# Reading a nanobody interface with a DUF4878 protein

The target was a DUF4878 domain-containing protein from Bacillales, possibly a single domain of it, and the binder was a nanobody.

Target sequence: MKRLVTVLLGTIWLAGCGSSGPAVEELDRVPREVEEAIETEHSLQMIDNGTASYLVFRTYLSVKPEFETRGSTLIIDLKEAPPKSDQIKTHVYKVETDWKLDTIETRINGEPAPFAVITSI

Starting nanobody: QVQLQESGGGLVEAGGSLRLSCLGSGLVSSIKYYGWFRQAPGKEREFVASINASGDDTNYADSVKGRFTISRDNAKNTVYLQMSSLKPEDTAVYYCAGFPDSRLSVWGQGTQVTVSS

This is the structural model for those sequences.
């Protein structure tokens, strides 16, 4: 019953923690197999490929993600901000799994937001 | 259920100023974010400025920063775009948009702004 979740805070990458550091990273380029699994009718989806989980959030709005670990739970809070586009954008956050994390909790603007779909690829 | 109507467009000389208004009617309390967008002839519609419901978080396109100011008056259900130092390249149809949530948008019919040299 364990869910492993990788945590990395901030918008700046720090490589000084060696190879064992967990990472949460917004992707500019989405792996093909992940992109093909995105279901555009949903705003919030999780895609898991066995080595990482991909959080997919589709919105008209700008997004300022915040990350927090509480015990073995990674909290991802997707703070919405005024839009910069007239089209829905797809945000993909890569979360590398870690034996120290059991659960990912997603929030939108501080309120719990369940995934519409969870997909294994 | 929500309607947006722009006003305040017109013809203005380069260097001049205009204030656009976007009046909301209907279930306006559902709108969490507003934006101004514009479309010049033969071009795709582009972002201009946006604002949250409380008016304290805003975004601007780089091309308008320092010249345009978005604001709102919640008592009047109105969003404004104050345009200053206007240039011929600001000529466009300006649209007001409302965003009730992450997946929905509501649009006005647009108002023409023409900046002559």
């Amino acid at each position: 019953m364990k869910r492993l979740v990788t945590v990395l805070l901030g918008t700046i990458w720090l490589a000084g923690c060696g190879s064992s550091g967990p990472a949460v990273e917004e992707l500019d380029r989405v792996p093909r197999e992940v992109e093909e699994a995105i279901e555009t009718e949903h705003s919030l989806q999780m895609i898991d490929n066995g080595t990482a989980s991909y959080l997919v959030f589709r919105t008209y709005l700008s997004v300022k993600p915040e990350f927090e670990t509480r015990g073995s739970t990674l909290i991802i809070d997707l703070k919405e901000a005024p839009p910069k586009s007239d089209q829905i954008k797809t945000h993909v956050y890569k979360v590398e799994t870690d034996w120290k994390l059991d659960t990912i909790e997603t929030r939108i603007n501080g309120e719990p937001a369940p995934f519409a779909v969870i997909t294994s690829i | 259920q929500v309607q947006l109507q722009e006003s305040g467009g017109g013809l203005v000389e380069a260097g001049g100023s205009l204030r656009l208004s976007c009046l909301g009617s209907g279930l306006v309390s559902s709108i969490k974010y507003y934006g101004w967008f514009r479309q010049a002839p033969g071009k795709e519609r582009e972002f201009v400025a946006s604002i949250n419901a409380s008016g304290d978080d805003t975004n601007y396109a780089d091309s308008v920063k320092g010249r345009f100011t978005i604001s709102r008056d919640n008592a009047k259900n109105t969003v404004y775009l104050q345009m200053s130092s206007l240039k011929p390249e600001d000529t466009a149809v300006y649209y007001c948009a409302g965003f009730p949530d992450s997946r929905l948008s509501v649009w006005g019919q647009g108002t023409q702004v023409t900046v002559s040299s």

All structures and outcomes here came from computation, not from experiment. Numbering is sequential along each chain, with no antibody scheme applied.

The starting design sat across two stretches of the target, one around Tyr60 and one running from Glu80 to Asp86. The binder's Tyr33 in CDR1 and Ser50, Asp57 and Asn59 in CDR2 gathered around the target's Pro82 and Pro83. In CDR3, Phe99, Ser102 and Ser105 met the target's Tyr60, while Arg103 reached its Ser43. Framework residues Phe37, Phe47 and Trp107 covered the target's Lys84 to Asp86, and the binder's Arg45 formed a salt bridge with that aspartate.

Each variant was compared with its parent, the best design up to that point.

## 1. S102Y

One would expect the S102Y variant to bind more weakly than the parent. In CDR3, Ser102 had made backbone hydrogen bonds to the target's Thr59 and Tyr60. Tyrosine kept both and added packing against the target's Ser43, Phe57, Glu80 and Ile108, although the binder's Phe99 lost touch with the target's Leu61. More contact did not mean a better prediction, and the parent stayed.

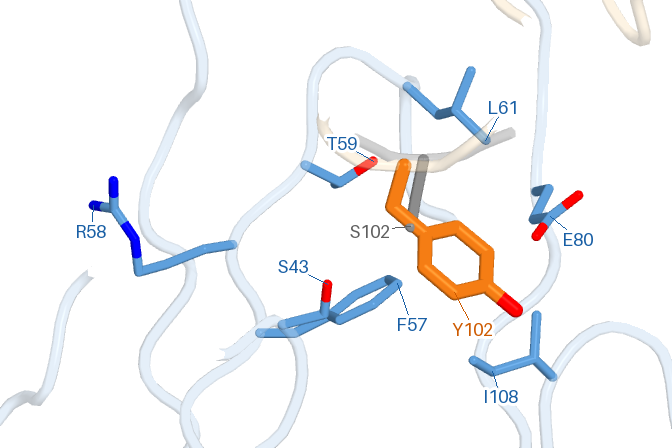
S102Y near the target's Phe57, Thr59 and Glu80, with the old side chain gray, the new one orange and target residues blue. Throughout, dashed lines are the polar contacts of just the one model drawn; the text goes by what most predictions agree on, which may be fewer bonds.

## 2. Y33K

The predicted effect of Y33K on binding was strongly negative. The CDR1 tyrosine had lain against the target's Leu61, Ala81, Pro82 and Pro83 and hydrogen-bonded to the backbone of its Glu80. With lysine, the complex could not be modelled reliably. A charged, flexible chain probably suited this largely nonpolar patch poorly, and the edit was dropped.

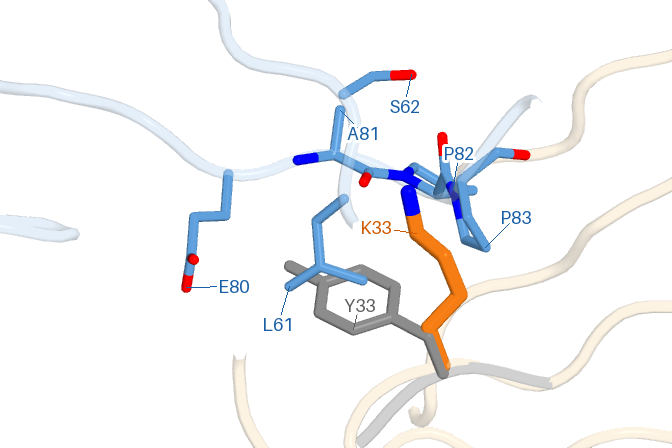
Y33K laid onto the earlier design's pose, near the target's Leu61, Pro82 and Pro83.

## 3. I51T

The I51T substitution enhanced predicted affinity. This CDR2 position only grazed the target's Pro82, whether it held isoleucine or the smaller, more polar threonine, so the contacts did not explain the gain. The variant became the parent.

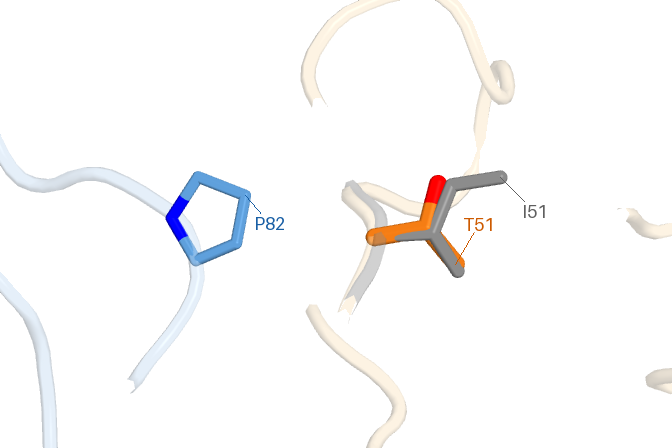
I51T beside the target's Pro82.

## 4. R103L

The short version for R103L: better predicted binding. In this parent, CDR3's Arg103 had hydrogen-bonded to the backbone of the target's Thr40, Glu41 and His42, but it also lay near the target's positively charged Arg58. Leucine gave up those bonds and packed against the target's His42, Ser43, Arg58 and Ile88.

The binder's Ser102 also lost its bond to the target's Thr59. Replacing charge repulsion with nonpolar packing plausibly outweighed these losses, and the edit was carried forward.

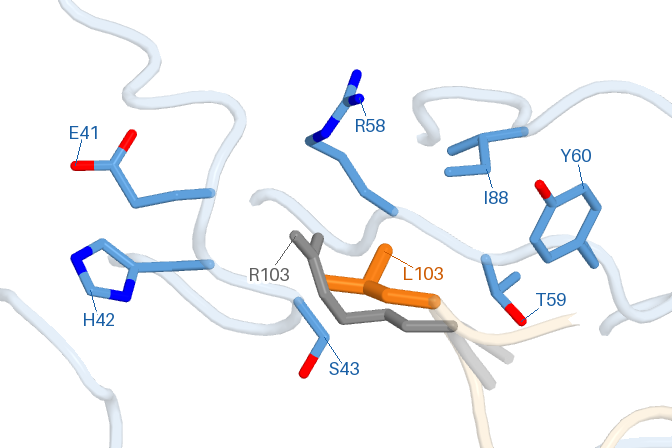
R103L among the target's His42, Ser43, Arg58 and Ile88.

## 5. S102D and L104N

With S102D and L104N together, one would expect tighter binding than the parent's. In CDR3, Asp102 kept the backbone bond to the target's Tyr60, hydrogen-bonded to its Thr59 and gained packing against its Ser43 and Phe57. Position 104 hardly met the target's Tyr60 before or after.

There were apparent costs. The target's Glu80 lost hydrogen bonds to the binder's Ser102 and Tyr33 and now had a like charge nearby, while the binder's Phe99 left the target's Leu61. The aspartate's new contacts may have compensated, but neither edit was tested alone. Both were carried forward.

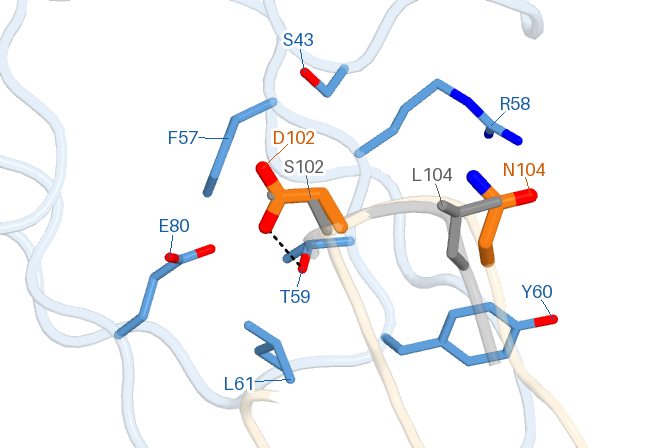
S102D and L104N near the target's Phe57, Thr59, Tyr60 and Glu80.

## 6. S105T

The computed effect of S105T on binding was sharply negative. Ser105 in CDR3 had both touched and hydrogen-bonded to the target's Tyr60. Threonine kept only the packing, and the binder's Leu103 now met that tyrosine too. The binder's Asp102 lost its bond to the target's Thr59 and its packing against Ser43 and Phe57. One extra methyl group apparently unsettled the loop, so serine was retained.

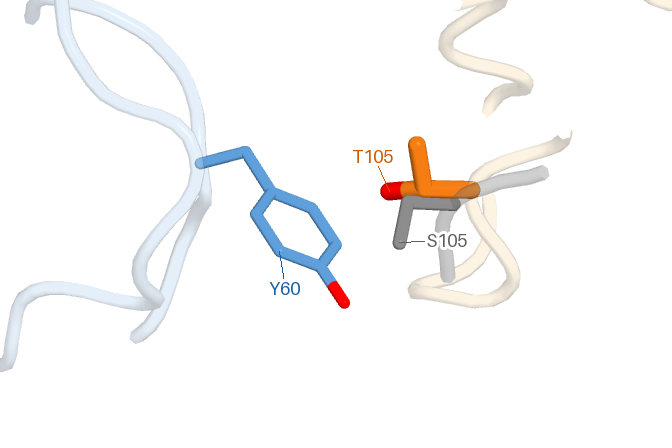
S105T beside the target's Tyr60.

## 7. S50R

The S50R substitution greatly reduced predicted affinity. Ser50 in CDR2 had nestled against the target's Pro82 and Pro83, with a hydrogen bond to the backbone of the latter. The arginine variant gave no trustworthy binding arrangement, perhaps because so long a side chain could not fit there. It was set aside.

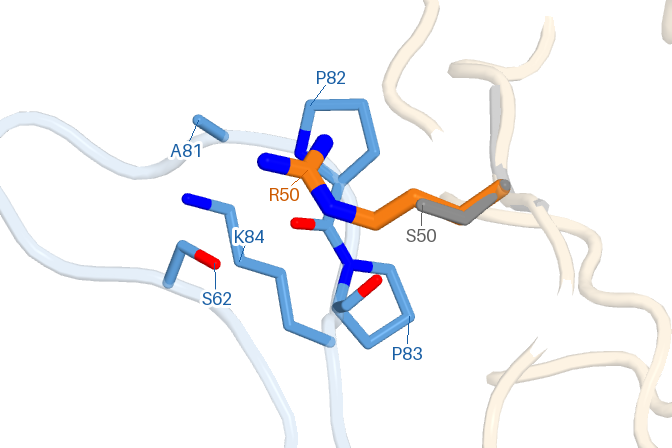
S50R laid onto the earlier design's pose, near the target's Pro82, Pro83 and Lys84.

## 8. T58L

The short version for T58L: likely no change in predicted binding. Both threonine and leucine at this CDR2 position merely brushed the target's Pro82, so a more hydrophobic side chain had little to work with. The parent stayed.

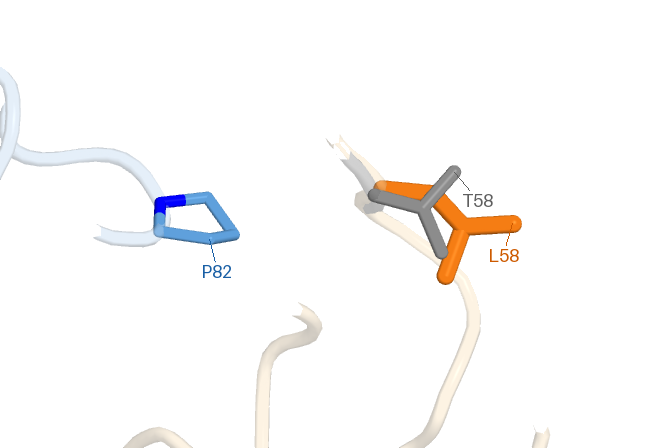
T58L beside the target's Pro82.

## 9. F99V

One would expect F99V to bind far more weakly than the parent. Phe99 in CDR3 had spanned the target's Tyr60 and Pro83, linking the two stretches, whereas valine reached only Tyr60. As with S105T, the binder's Leu103 gained contact with that tyrosine and its Asp102 lost contacts with the target's Ser43, Phe57 and Thr59. The ring may therefore have supported the loop as well as filling space. It was kept.

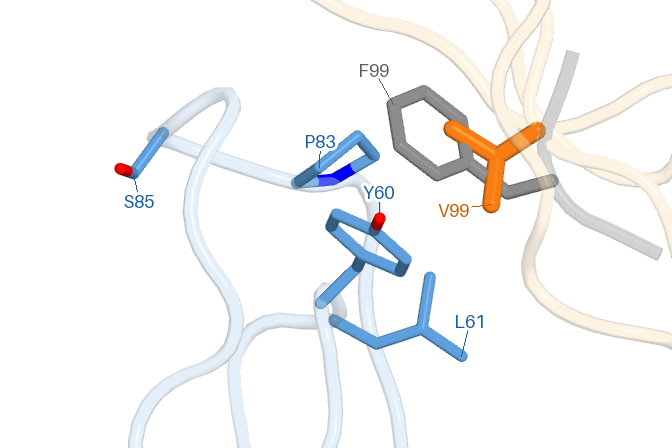
F99V near the target's Tyr60 and Pro83.

## 10. Y33N

The predicted effect of Y33N on binding was about neutral. Asparagine in CDR1 kept the tyrosine's contacts with the target's Leu61 and Pro83 but gave up Ala81 and Pro82. An aromatic ring was thus not essential here, although the parent was retained.

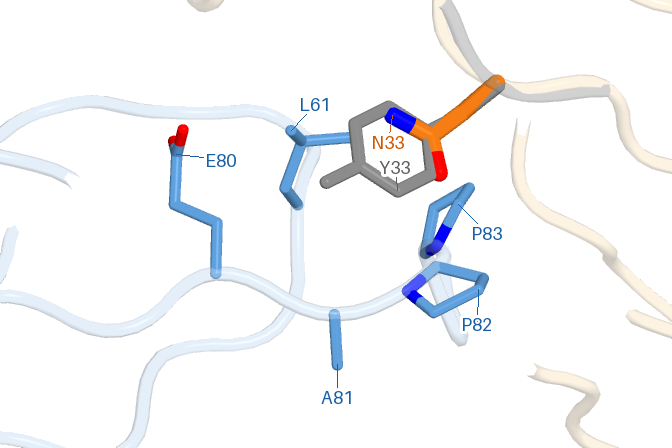
Y33N near the target's Leu61, Ala81, Pro82 and Pro83.

## 11. Y33L

The Y33L substitution substantially lowered modelled affinity. Leucine touched the target's Leu61 and Pro82 but lost Ala81 and Pro83. Hydrophobicity alone was evidently not enough for this patch. Tyrosine and asparagine both reached Pro83 and both carry an uncharged polar group, and either feature might have mattered. The edit was dropped.

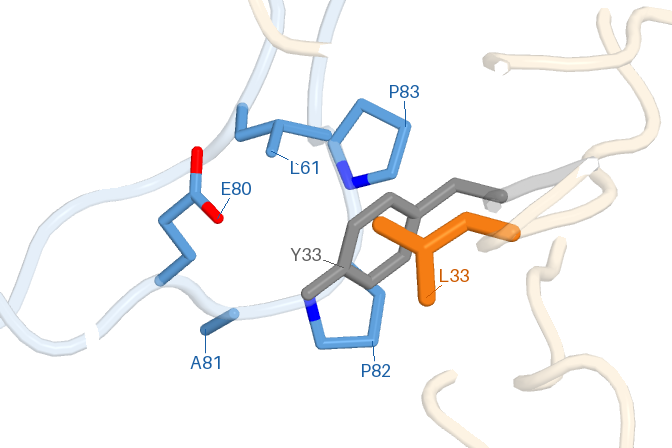
Y33L near the target's Leu61, Pro82 and Pro83.

## 12. S50V

The short version for S50V: worse predicted binding. Valine still lay against the target's Pro82 and Pro83, but without a hydroxyl it lost the bond to the Pro83 backbone. The binder's Asn59 also lost its bond to the target's Pro82, and its Leu103 left the target's Ile88. Position 50 seemed to need polarity as well as small size, and serine stayed.

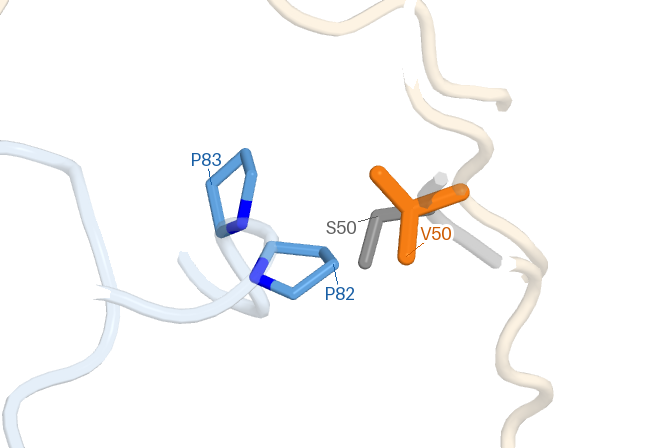
S50V against the target's Pro82 and Pro83.

## 13. Y33A and S50D

One would expect the variant combining Y33A and S50D to bind more weakly than the parent. Alanine scarcely reached the patch that tyrosine had covered. Asp50 kept the proline packing but hydrogen-bonded to the backbone of the target's Lys84 instead of Pro83.

The binder's Lys32 gained contact with the target's Leu61 and a salt bridge to its Glu80, while the binder's Asn59 and Leu103 suffered the same losses as with S50V. The decline could not be assigned to either edit, and neither was kept.

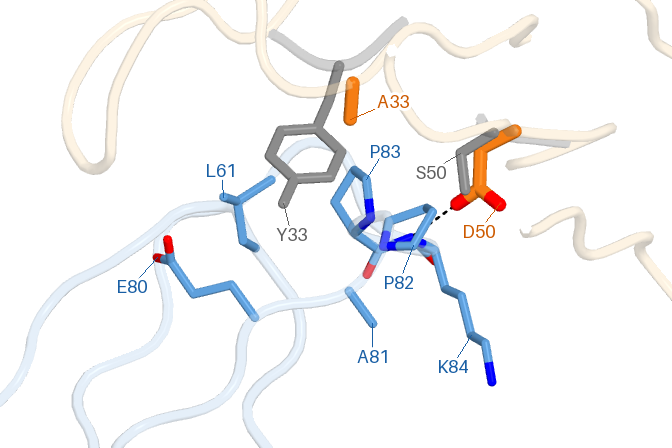
Y33A and S50D near the target's Leu61, Pro82, Pro83 and Lys84.

## 14. Y33V and D102Y

The joint effect of Y33V and D102Y on predicted binding was strongly negative. Val33 retained only the target's Leu61 and Pro83. Tyr102 lost the hydrogen bond to the target's Thr59, but added packing against its Leu61, Glu80 and Ile108 and a hydrogen bond to Glu80. The binder's Lys32 again paired with that glutamate, and its Phe47 reached the target's Pro83.

Tyrosine at 102 and an aliphatic residue at 33 had each fared poorly before, so either edit could have contributed. Both were discarded.

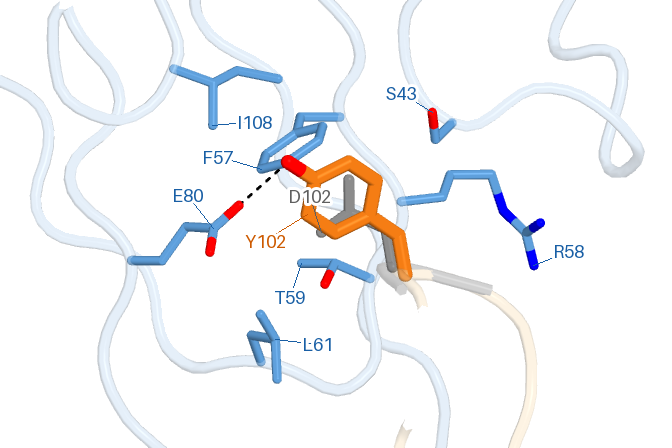
D102Y among the target's Phe57, Thr59, Leu61, Glu80 and Ile108.

## 15. T51A

The T51A substitution was roughly neutral for predicted affinity. Alanine, like threonine, made only glancing contact with the target's Pro82. The earlier gain at this position therefore seemed not to depend on the hydroxyl. The parent stayed.

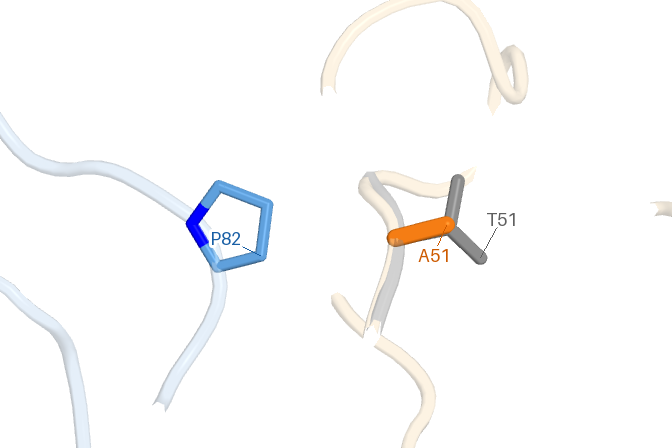
T51A beside the target's Pro82.

## 16. F99I

The short version for F99I: much worse predicted binding. With isoleucine replacing the ring between the target's Tyr60 and Pro83, no dependable complex emerged. Together with F99V, this suggested that a branched aliphatic chain could not stand in for a flat aromatic one. Phenylalanine was retained.

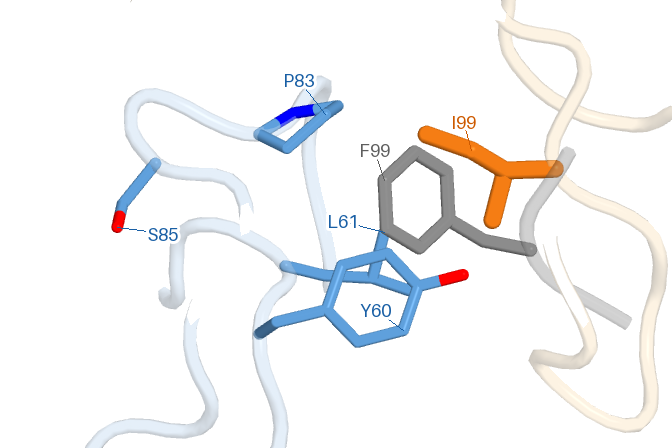
F99I near the target's Tyr60 and Pro83.

## 17. T51R

One would expect T51R to bind about as tightly as the parent. Even a long, charged arginine only skimmed the target's Pro82, in contrast to the disruption it caused at the binder's position 50. Sequence neighbours can face very different surroundings. The edit was not adopted.

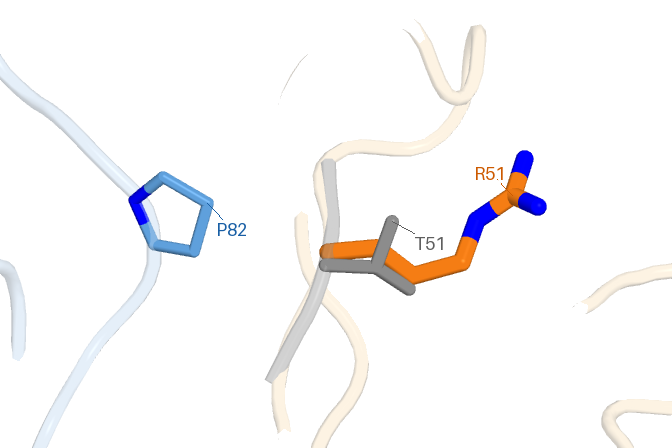
T51R beside the target's Pro82.

## 18. T51S and T58I

The computed effect of T51S with T58I on binding was about neutral. Both CDR2 positions remained at the fringe of the target's Pro82, consistent with the tolerance each had shown separately. The parent stayed.

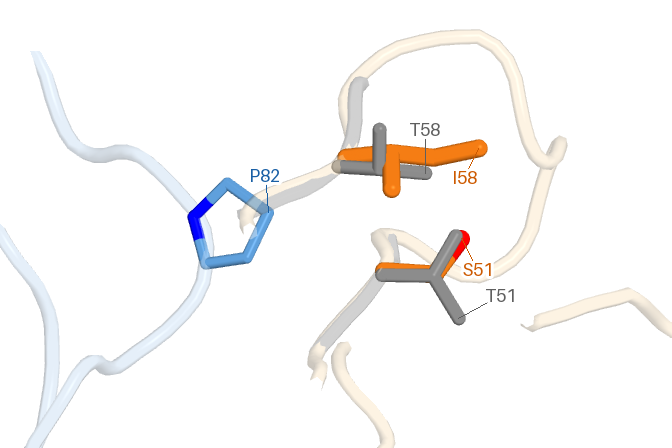
T51S and T58I near the target's Pro82.

## 19. N59D

The N59D substitution left predicted affinity essentially unchanged. Asn59 in CDR2 had touched the target's Lys84 and hydrogen-bonded to the backbone of its Pro82. Aspartate, lacking the amide donor, lost that bond but formed a salt bridge with Lys84. The two changes may have cancelled, and asparagine was kept.

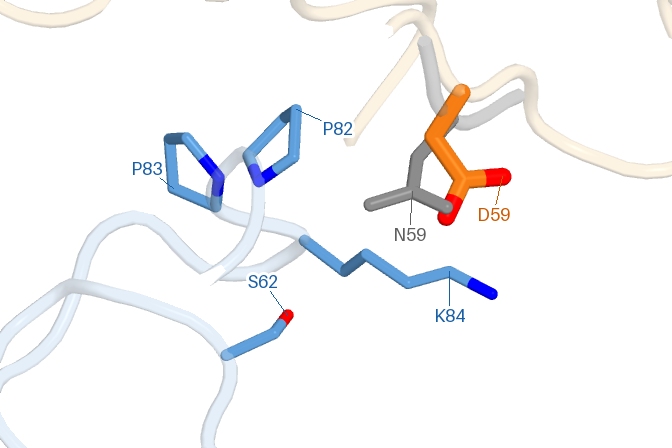
N59D near the target's Pro82 and Lys84.

## What the target wants from a binder

The best design was variant 5, carrying I51T, S102D, R103L and L104N. It had a confidently modelled interface and was predicted to bind far better than the starting nanobody.

Final sequence: QVQLQESGGGLVEAGGSLRLSCLGSGLVSSIKYYGWFRQAPGKEREFVASTNASGDDTNYADSVKGRFTISRDNAKNTVYLQMSSLKPEDTAVYYCAGFPDDLNSVWGQGTQVTVSS

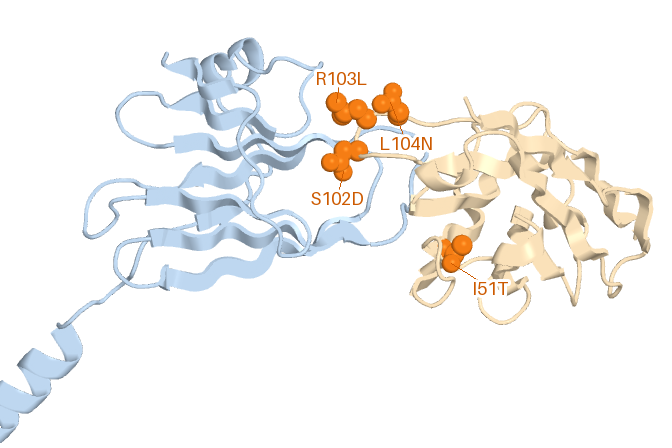
The whole final complex, with the target pale blue, the binder pale orange and side chains that differ from the start as orange spheres.

In the binder's CDR3, the predictions favored aromatic Phe99 between the target's Tyr60 and Pro83, small Ser105 hydrogen-bonded to Tyr60, and nonpolar Leu103 beside the target's Arg58 and Ile88. They also favored Asp102 by the target's Thr59, though only as tested with Asn104.

Around the target's two prolines, they favored tyrosine or asparagine at binder position 33, serine at 50, and asparagine or aspartate at 59. Positions 51 and 58 were permissive, except that isoleucine at 51 fared worse than threonine. The framework contacts with the target's Lys84 to Asp86 persisted but were never tested by an edit.

The predictions argued against lysine or leucine at binder position 33, arginine or valine at 50, valine or isoleucine at 99, tyrosine at 102, arginine at 103 and threonine at 105. Overall, they favored side chains that fitted closely and avoided disturbing their neighbours over those that simply added bulk.